Researcher: The target is the IS66 family insertion sequence element accessory protein TnpB, from Lactobacillaceae.

Target sequence: MFPNINNMKIYLICGKTDLRKGIDGLAALVTEAFSLDAYDNAIFLFCGTRSNRFKALYWNKTGFVLQAH

Starting nanobody, numbered sequentially: QVQLQESGGGLVQAGGSLRLSCAASGRTDSTKYMGWFRKAPGKEREFVAAIIWSVGLTYYADSVKGRFAFSRDNAKNTVYLQMNSLKPEDTAVYYCVAVTKGGMTSIKNPEDGYWGQGTQVTVSS

This is the structural model for those sequences.
């Protein structure tokens, strides 16, 4: 179940993302590309190379949360 | 490389319904995202709805959630915006956008997307 995204920035990241990465690997991609202030109220949707698969990563004030789909 | 043609706009009384269509042509096989935005006089362009193409996941602006429904027909490369319970505040030119670029895109503020020419929706009280 996704968090309430109405007030969040939403980023779609497609292409070179390996969806087999766990939460630490995907969080590293975000923290390398964004400052802490940039991801505090954002959700990142990672699309793999295959259809119908993605992961959602967001910051919940205390840590990153990863949801797979 | 992608051309978008919106249709379905018009004049409708408050409480009414319209369905917008956006037909995509050209190189559509790499589409990552399609969305609907609207521009009313004196206001900034605002996000309405989006679909993540590969997974069919939809998102809606708070102001339209529960009233508007985004759908697609993959065989026709066409997306639809069903607009119900229309209010005068929904009056705007509605634009379809498609993003085919790989990498990162802000869904609510897409960079370098292909845009249609828009279709006018007018809701009278």
């Amino acid at each position: 179940m996704f968090p309430n995204i109405n007030n969040m920035k939403i980023y779609l990241i497609c292409g070179k993302t390996d969806l087999r990465k766990g939460i630490d690997g995907l969080a590293a991609l975000v923290t390398e590309a964004f400052s802490l202030d940039a991801y505090d109220n954002a959700i990142f949707l990672f699309c793999g190379t295959r259809s119908n698969r993605f992961k959602a990563l967001y910051w919940n004030k205390t840590g990153f949360v990863l949801q797979a789909h | 490389q992608v051309q978008l043609q919106e249709s379905g706009g018009g004049l409708v009384q408050a409480g009414g319904s319209l369905r917008l269509s956006c037909a995509a042509s050209g190189r559509t096989d790499s589409t990552k995202y399609m969305g609907w935005f609207r521009k009313a006089p004196g206001k900034e362009r605002e996000f309405v709805a989006a679909i993540i193409w590969s997974v069919g996941l939809t998102y809606y602006a708070d102001s339209v959630k529960g009233r508007f429904a985004f759908s697609r027909d993959n065989a026709k490369n066409t997306v639809y915006l069903q607009m119900n319970s229309l209010k005068p505040e929904d009056t705007a030119v509605y634009y379809c956008v498609a993003v085919t670029k790989g990498g990162m895109t802000s869904i609510k503020n897409p960079e370098d997307g292909y845009w249609g020419q828009g279709t006018q929706v007018t809701v009278s009280s």

Modeller: Every structure and outcome here is a computed prediction, not a measurement.

Researcher: Claim: the I52R, S54N, Y59F, K108S mutant and the starting nanobody bind about equally. True or false?

Modeller: False; predicted binding is worse. Neither can be placed reliably on the target, so contacts offer no explanation.

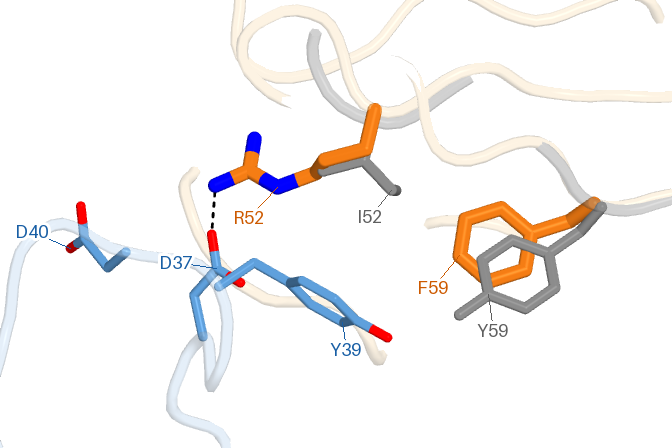
Y59F and I52R near target Asp37, Tyr39 and Asp40, with the old binder overlaid on the new pose, old side chains gray, new ones orange and target residues blue. In every panel, a dashed line is a polar contact in that particular model; the text counts only contacts that most of the models share.

Researcher: True or false: Y59W with S106G would cost some binding.

Modeller: True, the prediction is worse. Enlarging the CDR2 aromatic and removing a CDR3 side chain leaves the pose unresolved.

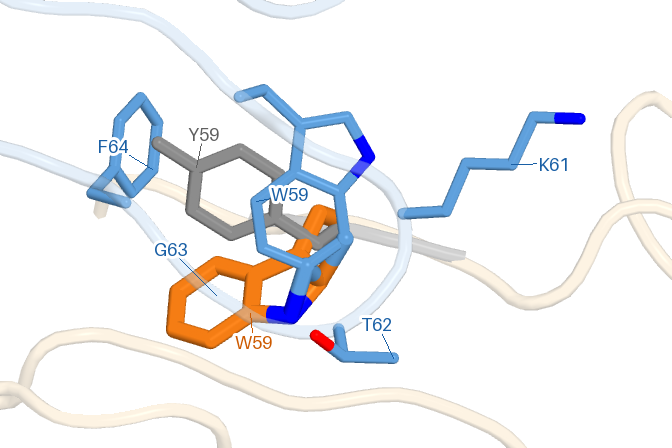
Y59W near target Trp59, Lys61 and Phe64, with the old binder overlaid on the new pose.

Researcher: Does binding survive S54I and K108A intact?

Modeller: No, it is predicted to weaken. Making these CDR2 and CDR3 positions nonpolar yields no dependable pose either, so the starting design remains the parent sequence.

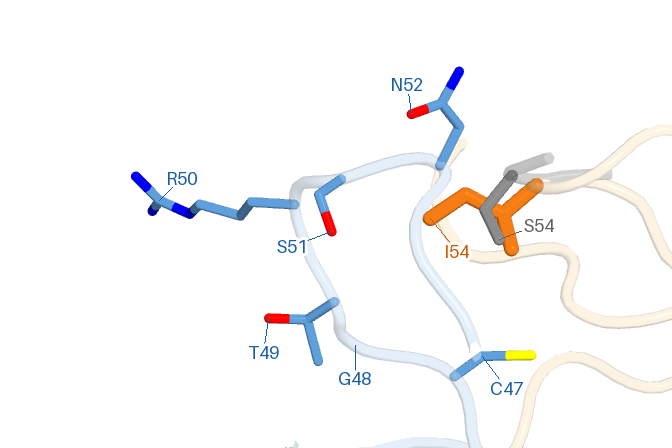
S54I with target Cys47 through Asn52.

Researcher: How does the Y59A, T105I mutant fare against the parent sequence?

Modeller: Far better in the prediction, and both mutations carry forward. A defined pose appears. In CDR3, Ile105 forms a backbone hydrogen bond with target Leu12 and rests against that residue and Cys14. Isoleucine favors extended backbones and is more hydrophobic than threonine, which plausibly suits this target strand. In CDR2, Ala59 only grazes target Ile5, Asn6 and Ile10. Removing tyrosine may make room, but the two effects cannot be separated.

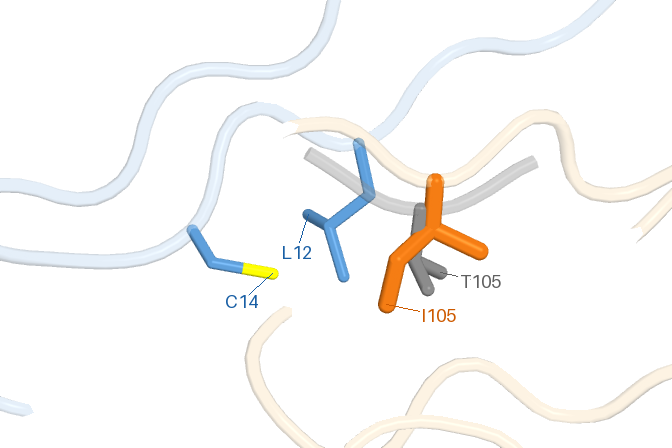
T105I with target Leu12 and Cys14.

Researcher: Does binding get worse or better with I52Q and S54H?

Modeller: Far worse, most likely, and the pose becomes uncertain. In CDR2, Ile52 lies against target Leu12, while Ser54 brushes target Leu12, Cys47 and Ser51. Polar glutamine may spoil that hydrophobic contact, though histidine could also contribute.

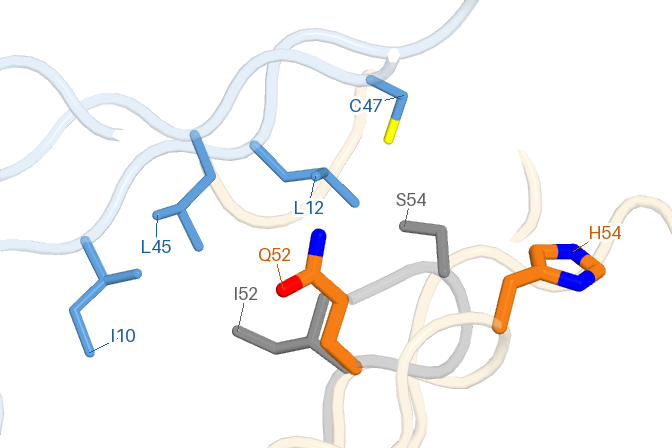
I52Q and S54H overlaid on the earlier pose, with target Ile10, Leu12, Leu45 and Cys47.

Researcher: Claim: the A59K, G103M mutant and the parent sequence bind about equally. True or false?

Modeller: False; predicted binding is far worse, with no reliable placement. The parent's Gly103, in CDR3, bonds backbone to backbone with target Cys14. Methionine might disturb that pairing, or lysine's charge might sit poorly near target Ile5 and Ile10.

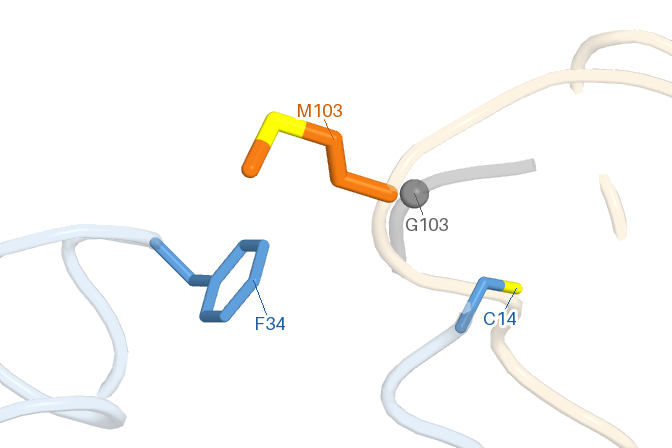
G103M with target Cys14 and Phe34.

Researcher: True or false: K32Y, S54E, V55I and M104Y together would cost some binding.

Modeller: False; predicted binding improves, and this becomes the parent sequence. Glu54 gains a salt bridge to target Lys16. Ile55, larger than valine, keeps target Phe54 and also reaches Cys47 and Asn52. Tyr32, in CDR1, meets target Cys14 as lysine does. Tyr104, in CDR3, covers the same hydrophobic target patch as methionine: Tyr11, Ile13, Phe34 and Leu36.

Elsewhere, binder Leu57 shifts from target Leu45 to Phe54, and binder Asp62 touches target Asn6 as binder Tyr60 loses its hydrogen bond there. No single mutation can take the credit.

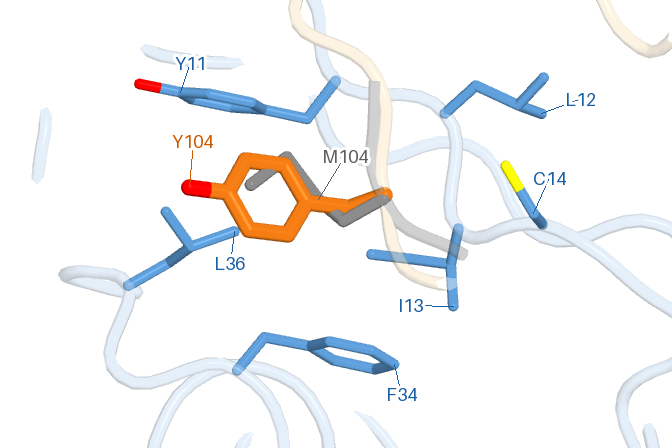
M104Y with target Tyr11, Ile13, Phe34 and Leu36.

Researcher: Does binding survive E54W, G102Q, G103M and I105F intact?

Modeller: No, it is predicted to weaken greatly, and the pose is no longer dependable. Tryptophan cannot replace Glu54's salt bridge. The other mutations add bulk where CDR3 runs closely along target Leu12 and Cys14, so their combined size may disrupt the backbone pairing.

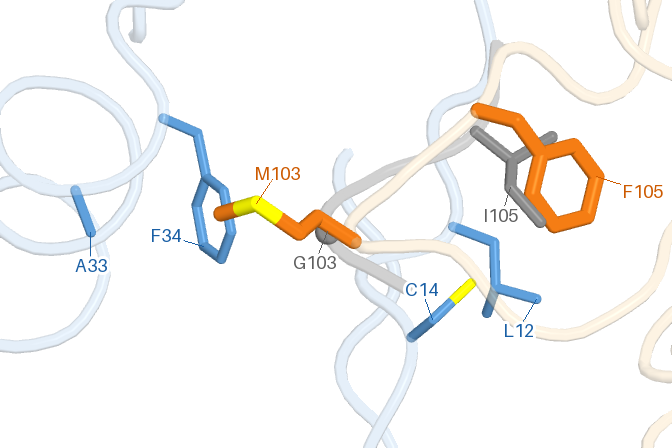
I105F and G103M with target Leu12, Cys14, Ala33 and Phe34.

Researcher: How does the A59M, G102A mutant fare?

Modeller: Better in the prediction, so it becomes the parent sequence. Ala59 by now has no consistent contact, whereas Met59 reaches target Ile10. A flexible hydrophobic chain may fill that gap well, though its effect is not isolated. Ala102, like glycine, just skims target Cys14. The gain comes even though Glu54 loses its salt bridge.

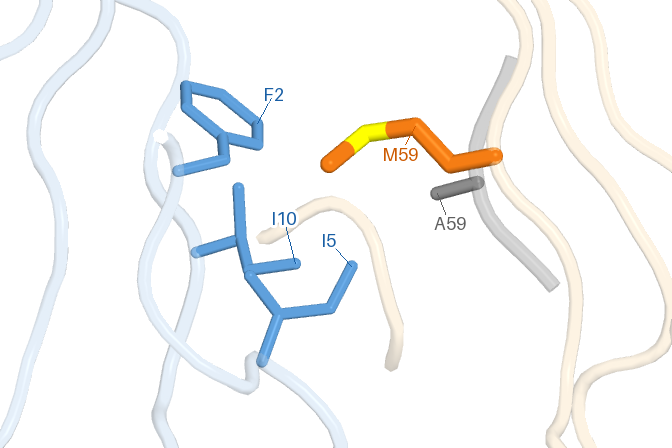
A59M with target Phe2, Ile5 and Ile10.

Researcher: Does binding get worse or better with S106N and I107V?

Modeller: Most likely neither, and the parent sequence stays. In CDR3, Asn106 meets target Tyr11 as serine does. The shorter Val107 loses target Leu12 but keeps both side-chain contact and backbone bonding with Ile10, which may be what matters most.

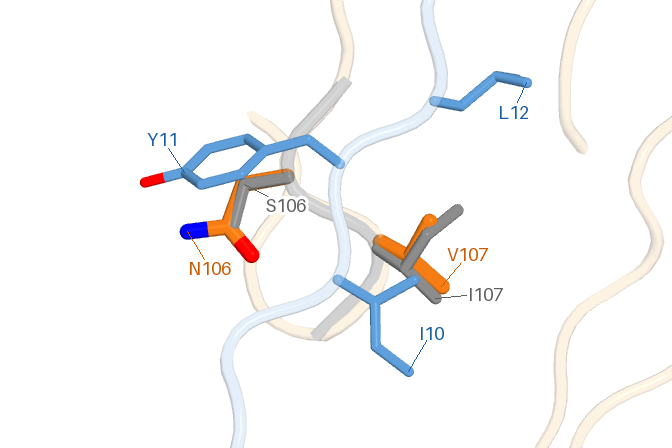
I107V and S106N with target Ile10, Tyr11 and Leu12.

Researcher: Claim: the K101Y, Y104E mutant and the parent sequence bind about equally. True or false?

Modeller: False; predicted binding is far worse, and the placement is uncertain. Lys101, in CDR3, hardly meets target Cys14, whereas Tyr104 lies against target Tyr11, Phe34 and Leu36. Putting a charge on that hydrophobic patch seems the likelier cause.

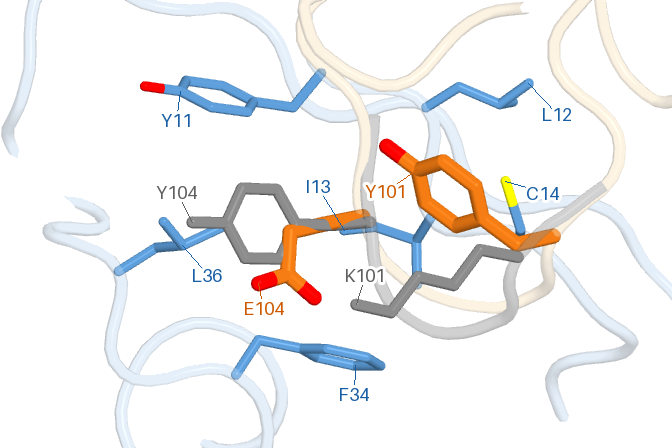
Y104E and K101Y with target Tyr11, Cys14, Phe34 and Leu36.

Researcher: True or false: T31I with S106N would cost some binding.

Modeller: False; predicted binding is about the same, and neither mutation is kept. Position 31, in CDR1, makes no lasting contact with either side chain, and Asn106 again preserves the contact with target Tyr11.

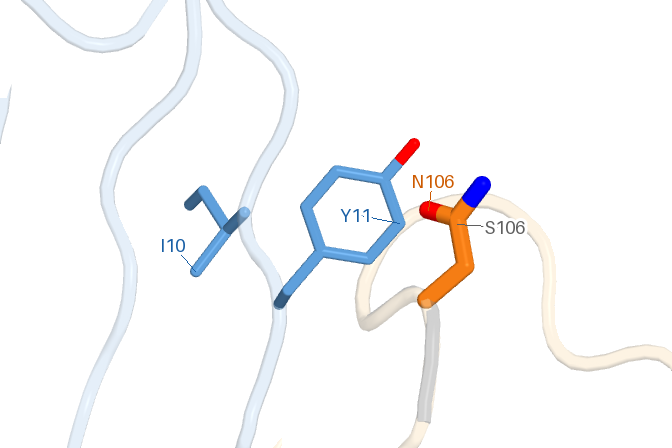
S106N with target Ile10 and Tyr11.

Researcher: Does binding survive E54S and Y104I intact?

Modeller: No, the prediction is far worse. Ile104 keeps target Tyr11 and Phe34 but loses Leu36, suggesting that a short, branched chain cannot span the patch. Ser54 also gives up glutamate's faint contacts with target Gly15 and Lys16, so the cause may be shared.

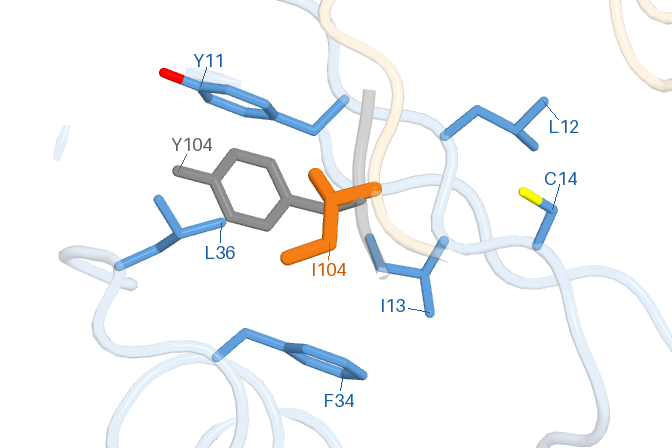
Y104I with target Tyr11, Ile13, Phe34 and Leu36.

Researcher: How does the E54D, G103I mutant fare?

Modeller: About equally in the prediction, so the parent sequence stays. The shorter Asp54 loses glutamate's light contacts. Ile103 keeps the backbone bond to target Cys14 and adds contact with Phe34. Glycine therefore appears dispensable here, which weakens size alone as an explanation for the G103M mutants.

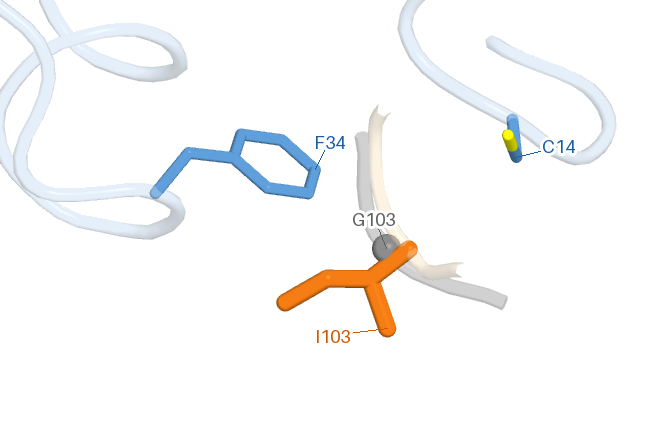
G103I with target Cys14 and Phe34.

Researcher: Does binding get worse or better with L57F, G103D, Y104F and I107P?

Modeller: Far worse, most likely, with no trustworthy pose. Proline lacks an amide hydrogen and could break Ile107's backbone pairing with target Ile10, while Asp103 may bring charge near target Phe34. The phenylalanines alter contacts with target Phe54 and the Tyr11 patch, but cannot be judged separately.

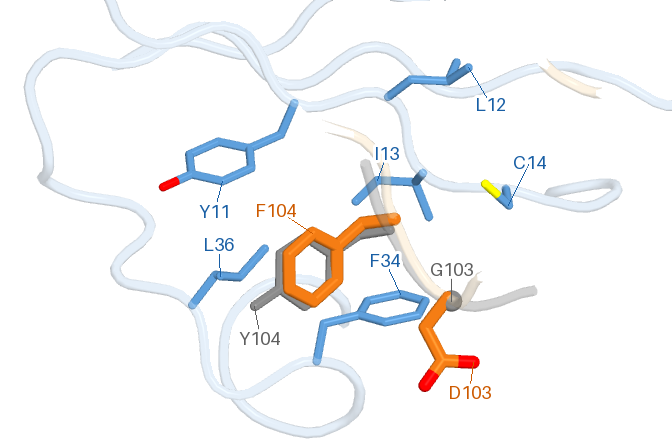
Y104F and G103D with target Tyr11, Cys14, Phe34 and Leu36.

Researcher: Claim: the Y104L, S106M mutant and the parent sequence bind about equally. True or false?

Modeller: False; predicted binding is far worse, which the local contacts do not explain. Leu104 keeps tyrosine's partners and adds target Ile13, while Met106 keeps target Tyr11 and adds Lys9. Binder Tyr33 also gains target Leu12. However, binder Leu57 loses target Phe54, and binder Lys108 loses hydrogen bonds to the backbone of target Ile5 and Asn6, suggesting an unfavorable shift across the interface.

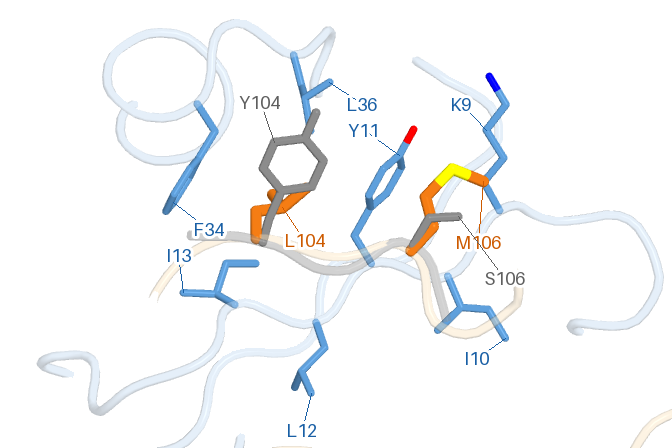
Y104L and S106M with target Lys9, Tyr11, Ile13, Phe34 and Leu36.

Researcher: Which design is best overall?

Modeller: The one carrying K32Y, S54E, V55I, Y59M, G102A, M104Y and T105I. It has a confidently modelled interface and far better predicted binding than the start.

Final sequence: QVQLQESGGGLVQAGGSLRLSCAASGRTDSTYYMGWFRKAPGKEREFVAAIIWEIGLTMYADSVKGRFAFSRDNAKNTVYLQMNSLKPEDTAVYYCVAVTKAGYISIKNPEDGYWGQGTQVTVSS

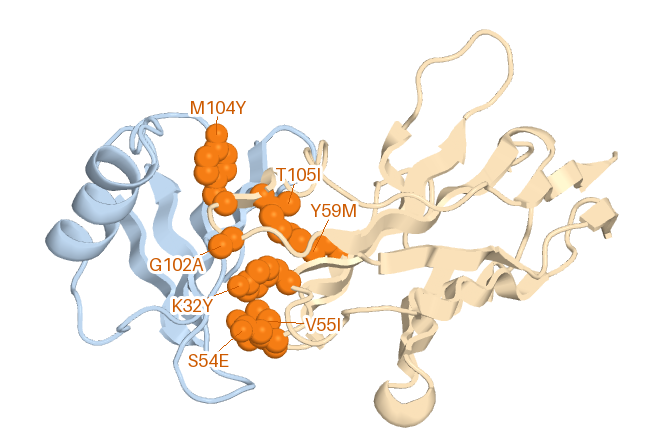
The final complex, with the target pale blue, the binder pale orange and side chains that differ from the start as orange spheres.

Researcher: What does this target want from a binder?

Modeller: The predictions favor a CDR3 that pairs like a strand, with binder positions 103, 105 and 107 bonding to the backbone of target Cys14, Leu12 and Ile10. Branched hydrophobic side chains suit 105 and 107, glycine or isoleucine fits 103, and serine or asparagine fits 106. Tyr104 covers target Tyr11, Phe34 and Leu36, while Lys108 bonds to the backbone of target Ile5, Asn6 and Met8.

They also favor hydrophobic support from CDR2: Ile52 on target Leu12, Ile55 and Leu57 on target Phe54, and Met59 on target Ile10. At the edges, binder Tyr32 meets target Cys14 and Gly15, and framework Asp62 bonds to target Asn6.

Each poor result involves several mutations, so the cautions are inferences: avoid charged or polar residues on the hydrophobic contacts, proline in the paired stretch, several bulky additions there at once, and leucine or isoleucine in place of Tyr104.